# Shaping a minibinder against HypC

The target is HypC, a bacterial hydrogenase expression/formation protein. Its site mixes hydrophobic side chains with histidines, charged groups and exposed loop backbone, so a binder must cover the oily parts without leaving polar groups unpartnered. The starting design is a 92-residue helical minibinder that meets it mainly through helices 1 and 4.

Target sequence: MCLAVPGKIIKINKDIATVDFGGVETKVGLHLVDSPKVGDWVISHAGMAIHKMTECEARKVFRAFEGKV

Starting design: SPPEAFLALLRSFAEESSPELRALFREQERIAARVIEDPSAVSEGVYREAEEIMDRIERQAAEEGGPLMLFMARALRDVMRRVFRFLFRRRQ

A model of the two together, with the target as the first chain:
């Protein structure tokens, strides 16, 4: 089970978001999250967003990743 | 569609997991496949089965990968719940 780093939604077209993962833009499906908006942060797997969070929450996750490396 | 996306997600997690977690993801995959094949099979009993499997996934994830893997397992449970909410509404 892979751990994922949060990415920020920068564009939405129907059920597909363009998400910025630390400078790398990737297309991500939105079928599994509610009410996605540009500016939301998401964790993805297999090309799909699985969890949506605020920027504040994403910063906490980033800090947890830094502490676990 | 949400159920098909969930099934694909479960398959991907299974491929990347330990044998113990993989077996649990395969169990959840079978439930997801069943409700995709026959949407009328969606029931409180089937939902309870899915929740019980998620309980086992969360426990195994915490044991193998601690707080971060547990976080991912809980995110997956939220996905499962959203998919079942979608399925129950479509039965109407």
């Amino acid at each position: 089970m892979c751990l994922a780093v949060p990415g920020k939604i920068i564009k939405i077209n129907k059920d597909i978001a363009t998400v910025d993962f630390g400078g790398v833009e990737t297309k991500v499906g939105l079928h599994l999250v509610d009410s996605p908006k540009v500016g939301d942060w998401v964790i993805s797997h297999a090309g799909m967003a699985i969890h949506k969070m605020t920027e504040c929450e994403a910063r906490k996750v980033f800090r947890a990743f830094e502490g676990k490396v | 569609s949400p159920p098909e996306a969930f099934l694909a997600l479960l398959r991907s997690f299974a491929e990347e997991s330990s044998p113990e977690l993989r077996a649990l993801f395969r169990e959840q995959e079978r439930i997801a496949a069943r409700v995709i094949e026959d949407p009328s099979a969606v029931s409180e009993g089937v939902y309870r089965e899915a929740e019980e499997i998620m309980d086992r996934i969360e426990r195994q994830a915490a044991e193998e990968g601690g707080p971060l893997m547990l976080f991912m397992a809980r995110a997956l449970r939220d996905v499962m719940r959203r998919v079942f909410r979608f399925l129950f509404r479509r039965r109407q």

Every structure and binding outcome here is computed, not measured.

## Candidate 1: M69L and A75L

In the binder's helix 4, Met69 rests against target Met1 and Ala75 against target His51. The predicted interaction is essentially unaffected, and the starting design remains the current lead.

Leu69 keeps its contact and Leu75 adds target Ile43 and Ile50. Losses elsewhere, including binder Glu16's backbone hydrogen bond to Met1, may offset the extra packing.

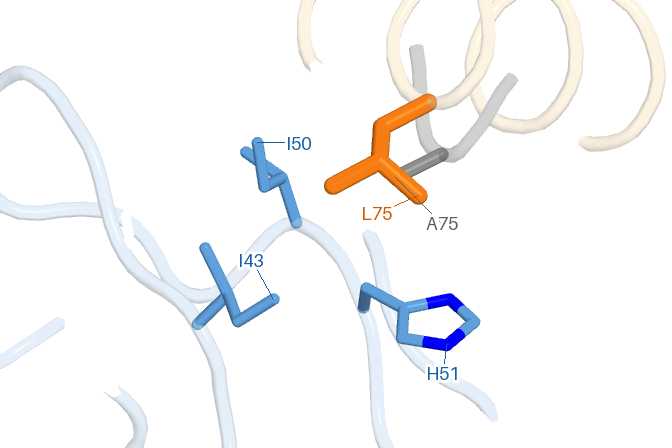
A75L beside target Ile43, Ile50 and His51, with the old side chain gray, the new one orange and target residues blue. The close-ups each come from a single predicted structure, whose polar contacts are dashed; the description keeps to bonds found in a majority of the models.

## Candidate 2: I36A, E52R, L68E and V79A

Binder Ile36 and Glu52 make no lasting target contact. In helix 4, Leu68 touches target Leu3, Phe65 and Lys68, and Val79 touches target Leu32 and Ile50. The edited binder is predicted to grip better and becomes the current lead.

Glu68 keeps Leu3 and forms a salt bridge with target Lys68, Ala79 only grazes its neighbors, and the other two remain uninvolved. Charge pairing is a plausible cause, though no edit is isolated.

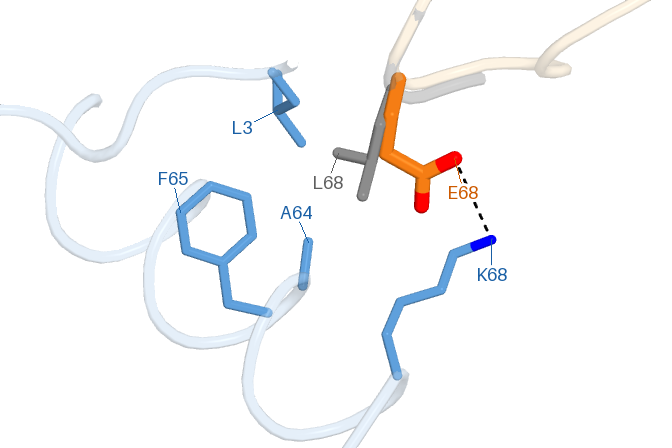
L68E with target Leu3, Ala64, Phe65 and Lys68.

## Candidate 3: E16D and R82E

Binder Glu16, in helix 1, bonds backbone to backbone with target Met1. Arg82, in helix 4, hydrogen-bonds to the backbone of target Leu32 and Ile50 and lies against Val33 and Asp34. The pair weakens the predicted interaction and is dropped.

Asp16 keeps its bond. Glu82 cannot donate to backbone carbonyls and puts negative charge beside target Asp34, making it the likelier cause.

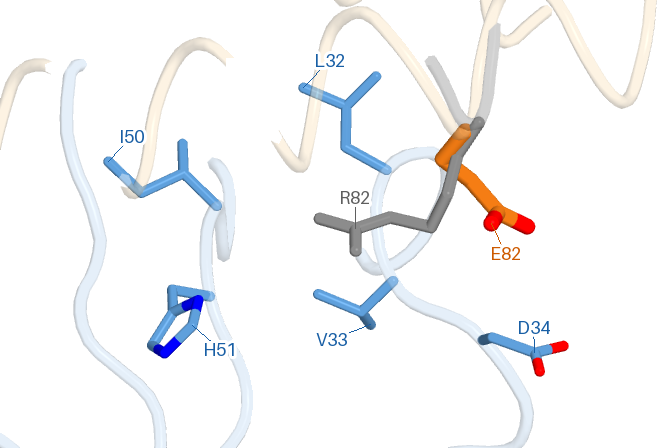
R82E with target Leu32, Val33, Asp34, Ile50 and His51.

## Candidate 4: E16R and V83R

Binder Glu16 has its backbone bond to target Met1, while Val83 in helix 4 brushes target Leu32. Predicted affinity turns out lower, and the current lead stands.

The variant has no reliable modelled placement, so contacts cannot explain the loss.

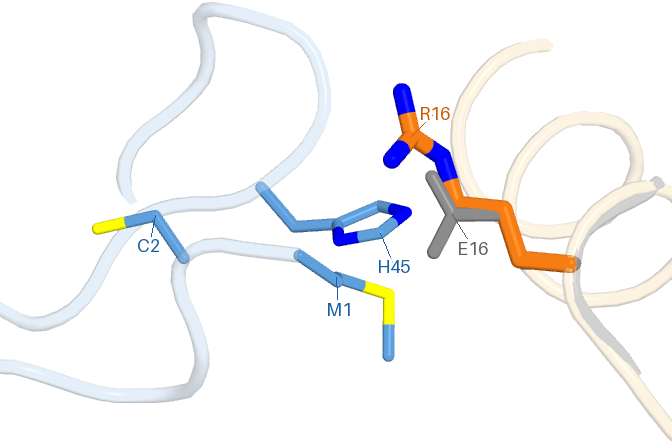
E16R with target Met1, Cys2 and His45.

## Candidate 5: A73L and R82Q

Binder Ala73, in helix 4, grazes target Met1, and Arg82 bonds to the target backbone at Leu32 and Ile50. This variant is expected to lose affinity and is set aside.

Leu73 makes no lasting contact, Gln82 loses the hydrogen bonds, and binder Glu68's salt bridge disappears. Glutamine, like glutamate, may lack the reach needed at 82.

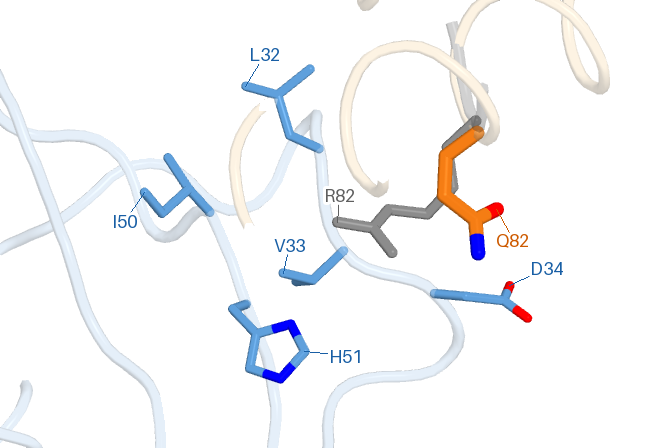
R82Q with target Leu32, Val33, Asp34, Ile50 and His51.

## Candidate 6: E16D, M69I, D78E and A79G

Binder Glu16 and Met69 both meet target Met1, Asp78 skims target His51, and Ala79 skims target Leu32 and Ile50. The modelled interaction suffers greatly, so nothing carries forward.

No dependable complex emerges. Glycine and β-branched isoleucine could destabilize helix 4, but the four edits cannot be separated.

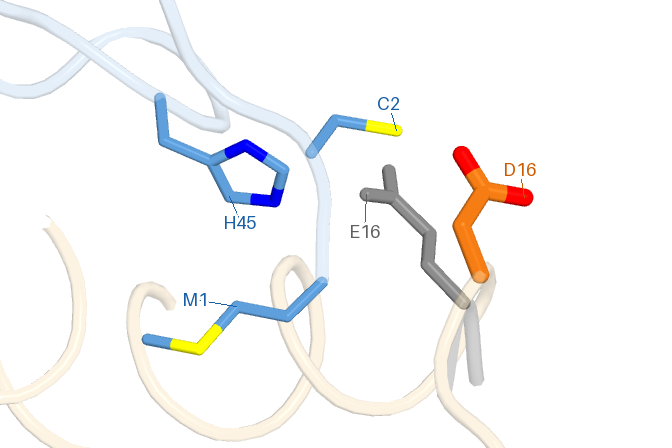
E16D overlaid on the earlier design's pose, with target Met1, Cys2 and His45.

## Candidate 7: A8V and S12A

In helix 1, binder Ala8 lightly touches target Met48 and Ser12 hydrogen-bonds to target His45. The binder is predicted to grip about the same, leaving the current lead in place.

Val8 has no stable contact, and Ala12 only brushes target His45 and Ala46. The serine's bond appears dispensable, unless valine compensates, for instance by steadying the fold.

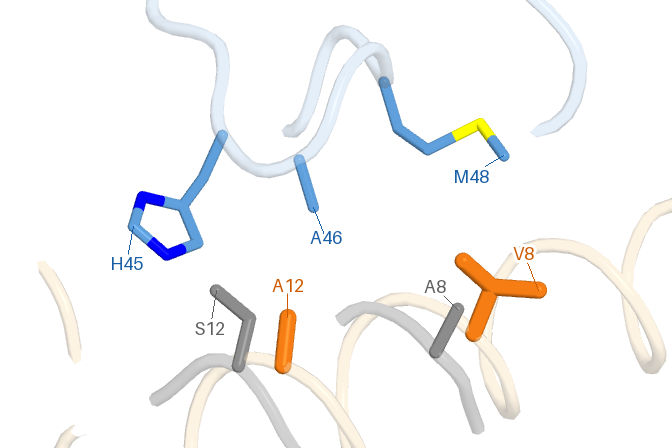
S12A and A8V with target His45, Ala46 and Met48.

## Candidate 8: S12G and R85Y

Binder Ser12 bonds to target His45, and Arg85 in helix 4 forms a salt bridge with target Asp34. These edits weaken the computed interaction and are not kept.

Both links vanish. Since candidate 7 tolerates losing the serine's bond, the missing salt bridge or glycine's flexibility is the more probable cause.

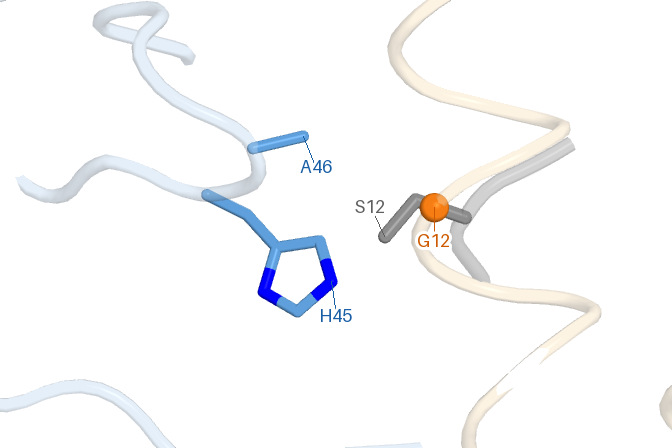
S12G with target His45 and Ala46.

## Candidate 9: A5W and A8F

In helix 1, binder Ala5 sits against target His31, Leu32 and Met48, and Ala8 grazes Met48. Predicted affinity comes out far lower, and the current lead holds.

The binder's position becomes uncertain. Where alanine already touches the target, a large ring probably lacks room.

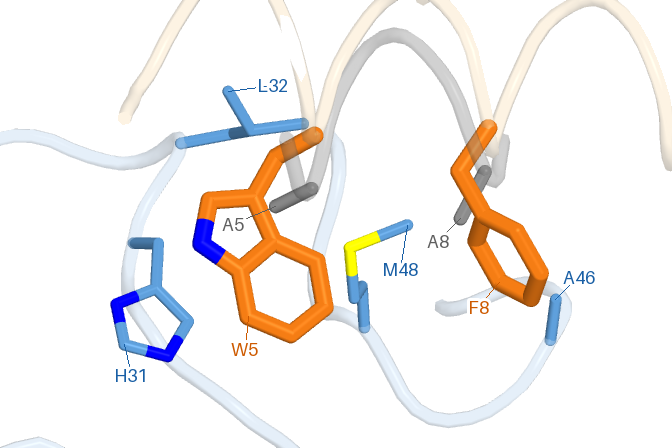
A5W and A8F with target His31, Leu32, Ala46 and Met48.

## Candidate 10: A32H and F86R

Neither binder Ala32 in helix 2 nor Phe86 in helix 4 touches the target consistently. The variant is expected to gain affinity and takes over as the current lead.

His32 stays uninvolved, but Arg86 hydrogen-bonds to the backbone of target His31 and Val33 and forms a salt bridge with Asp34. Its positive, hydrogen-donating tip suits this acidic loop and probably explains the gain, although it is never tested alone.

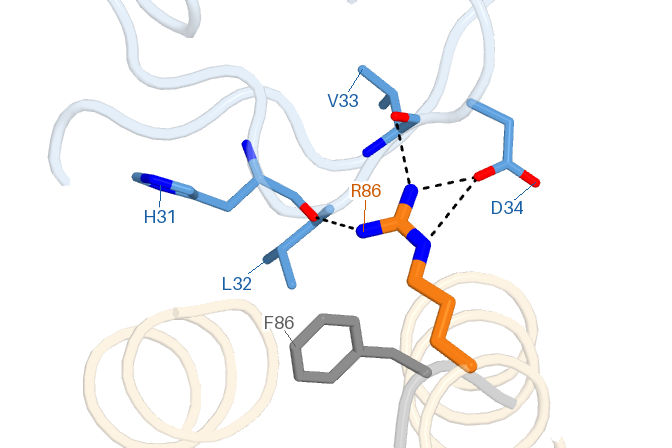
F86R with target His31, Leu32, Val33 and Asp34.

## Candidate 11: A8R and A75I

Binder Ala8 skims target Met48, and Ala75 touches target His51. The predicted interaction benefits, and both edits enter the current lead.

Arg8 still only skims Met48, while Ile75 adds target Ile43 and Ile50. Covering these hydrophobic strand residues may help, yet leucine reaches them in candidate 1 without a gain. Side-chain shape, the accompanying edits or the changed lead could account for the difference.

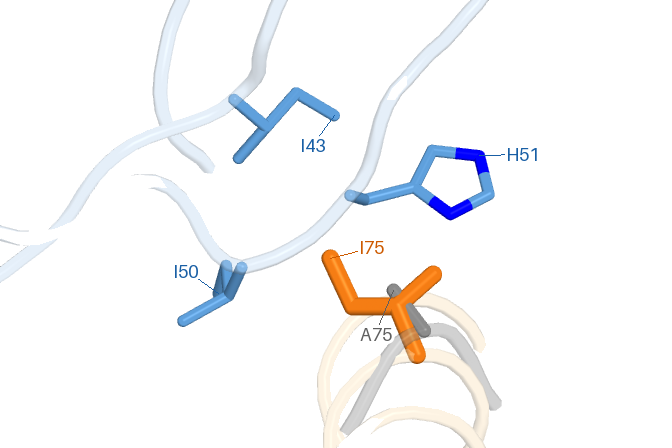
A75I with target Ile43, Ile50 and His51.

## Candidate 12: F6Y, F13W, E16R and F25E

In the current lead, binder Phe6 touches target Leu32, and Phe13 touches target Met1, His45 and Ile50. Glu16 now hydrogen-bonds to His45, and Phe25 in helix 2 meets Met1. The modelled grip is far worse, and the edits are discarded.

No trustworthy arrangement results. Enlarging two rings and swapping a third for a charge could disturb both fold and interface.

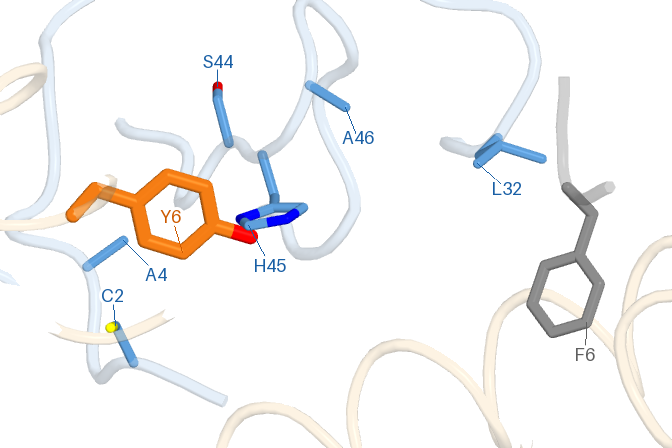
F6Y overlaid on the earlier design's pose, with target Cys2, Ala4, Leu32, Ser44, His45 and Ala46.

## Candidate 13: F6I, E16R, R82W and V83A

Binder Phe6 touches target Leu32 and Val83 grazes it. Glu16 bonds to target His45, and Arg82 to the target backbone at Leu32 and Ile50. The set sharply weakens the predicted interaction and goes no further.

The placement is too uncertain to read. Losing the hydrogen bonds at 16 and 82 would fit earlier results, but neither position is isolated.

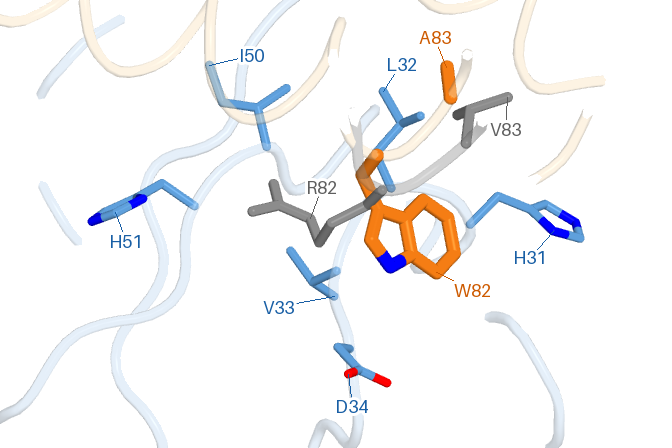
R82W and V83A with target His31, Leu32, Val33, Asp34, Ile50 and His51.

## Candidate 14: L9N and M69Y

Binder Leu9, in helix 1, lies against target His45 and Ile50, and Met69 against target Met1. Computed affinity turns out far lower, so the current lead is retained.

The prediction gives no settled complex. Asparagine may bury an unpartnered amide against Ile50, or tyrosine may be too bulky where leucine seemed tolerable.

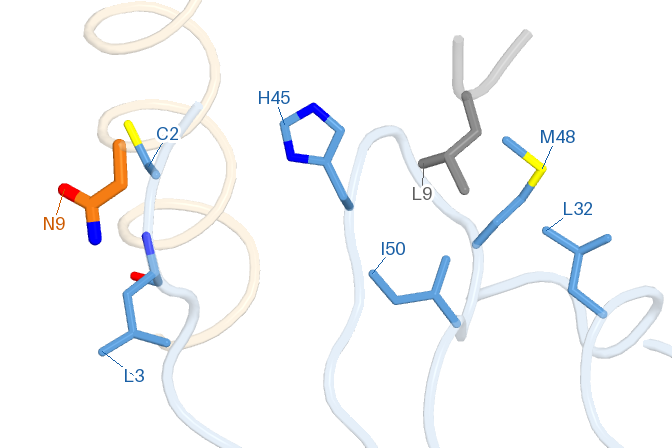
L9N overlaid on the earlier design's pose, with target Cys2, Leu3, Leu32, His45, Met48 and Ile50.

## Candidate 15: A33V and A73V

Binder Ala33, in helix 2, has no regular target contact, and Ala73 brushes target Met1. This variant is predicted to gain affinity and becomes the current lead.

Neither valine engages the target, so any effect is presumably indirect. Binder Leu9 gains target Leu32 and Glu68 gains a hydrogen bond to target Ala4's backbone. Meanwhile binder Phe6, Phe25 and Glu68 stop packing against target Leu32, Met1 and Lys68, respectively.

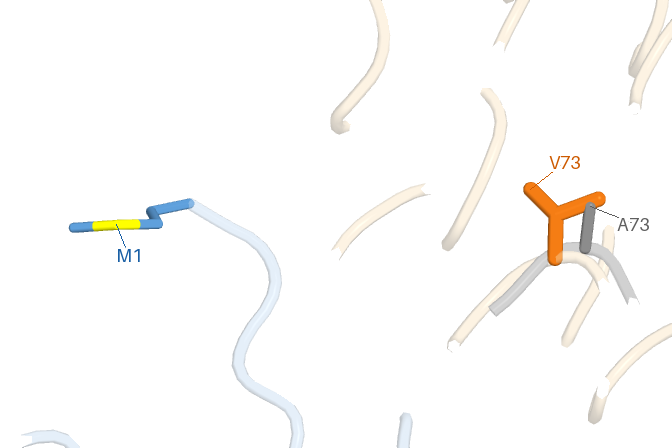
A73V with target Met1.

## Candidate 16: F71M and L76W

In helix 4, binder Phe71 nestles among target Ala4, Ile43, Val61 and Phe65, while Leu76 grazes target Ile50. The predicted interaction suffers badly, and the current lead stays.

No credible binding geometry remains. Methionine may fill this hydrophobic patch less well than a flat ring, or tryptophan may crowd the helices.

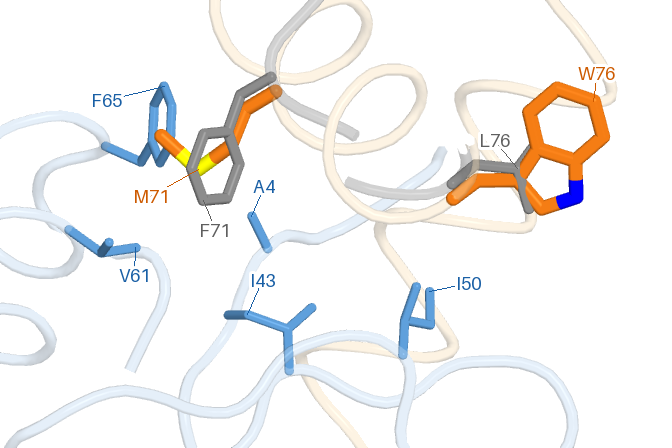
F71M and L76W overlaid on the earlier design's pose, with target Ala4, Ile43, Ile50, Val61 and Phe65.

## The final design and what HypC asks of a binder

Candidate 15 is the best overall, with a confidently modelled interface and far better predicted binding than the start. It carries A8R, A32H, A33V, I36A, E52R, L68E, A73V, A75I, V79A and F86R.

Final design: SPPEAFLRLLRSFAEESSPELRALFREQERIHVRVAEDPSAVSEGVYREAERIMDRIERQAAEEGGPEMLFMVRILRDAMRRVFRRLFRRRQ

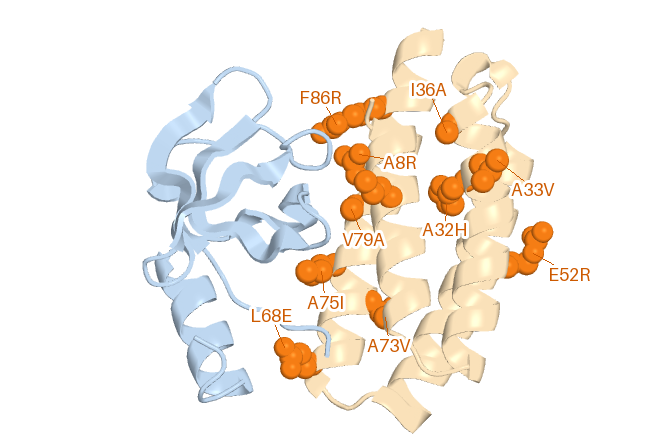
The final complex, with the target pale blue, the binder pale orange and side chains that differ from the start as orange spheres.

The predictions favor a hydrophobic center. Binder Leu9, Phe13, Met72 and Ile75 cover the target's strands around Ile43, His45 and Ile50, Phe71 reaches target Val61 and Phe65, and a small Ala5 fits against target His31, Leu32 and Met48.

Around that center they favor long polar side chains. Binder Arg82 and Arg86 bond to the target's backbone, with Arg86 also pairing with target Asp34. Binder Glu68 bonds to target Ala4's backbone and Glu16 to target His45, while the bond from binder Ser12 seems optional.

They disfavor replacing binder Arg82 or Glu16, placing negative charge beside target Asp34, adding large rings at binder positions 5, 8, 69 or 76, making position 9 polar, and putting glycine in the contact helices. Each warning comes from edits made in combination, so the individual causes remain inferred.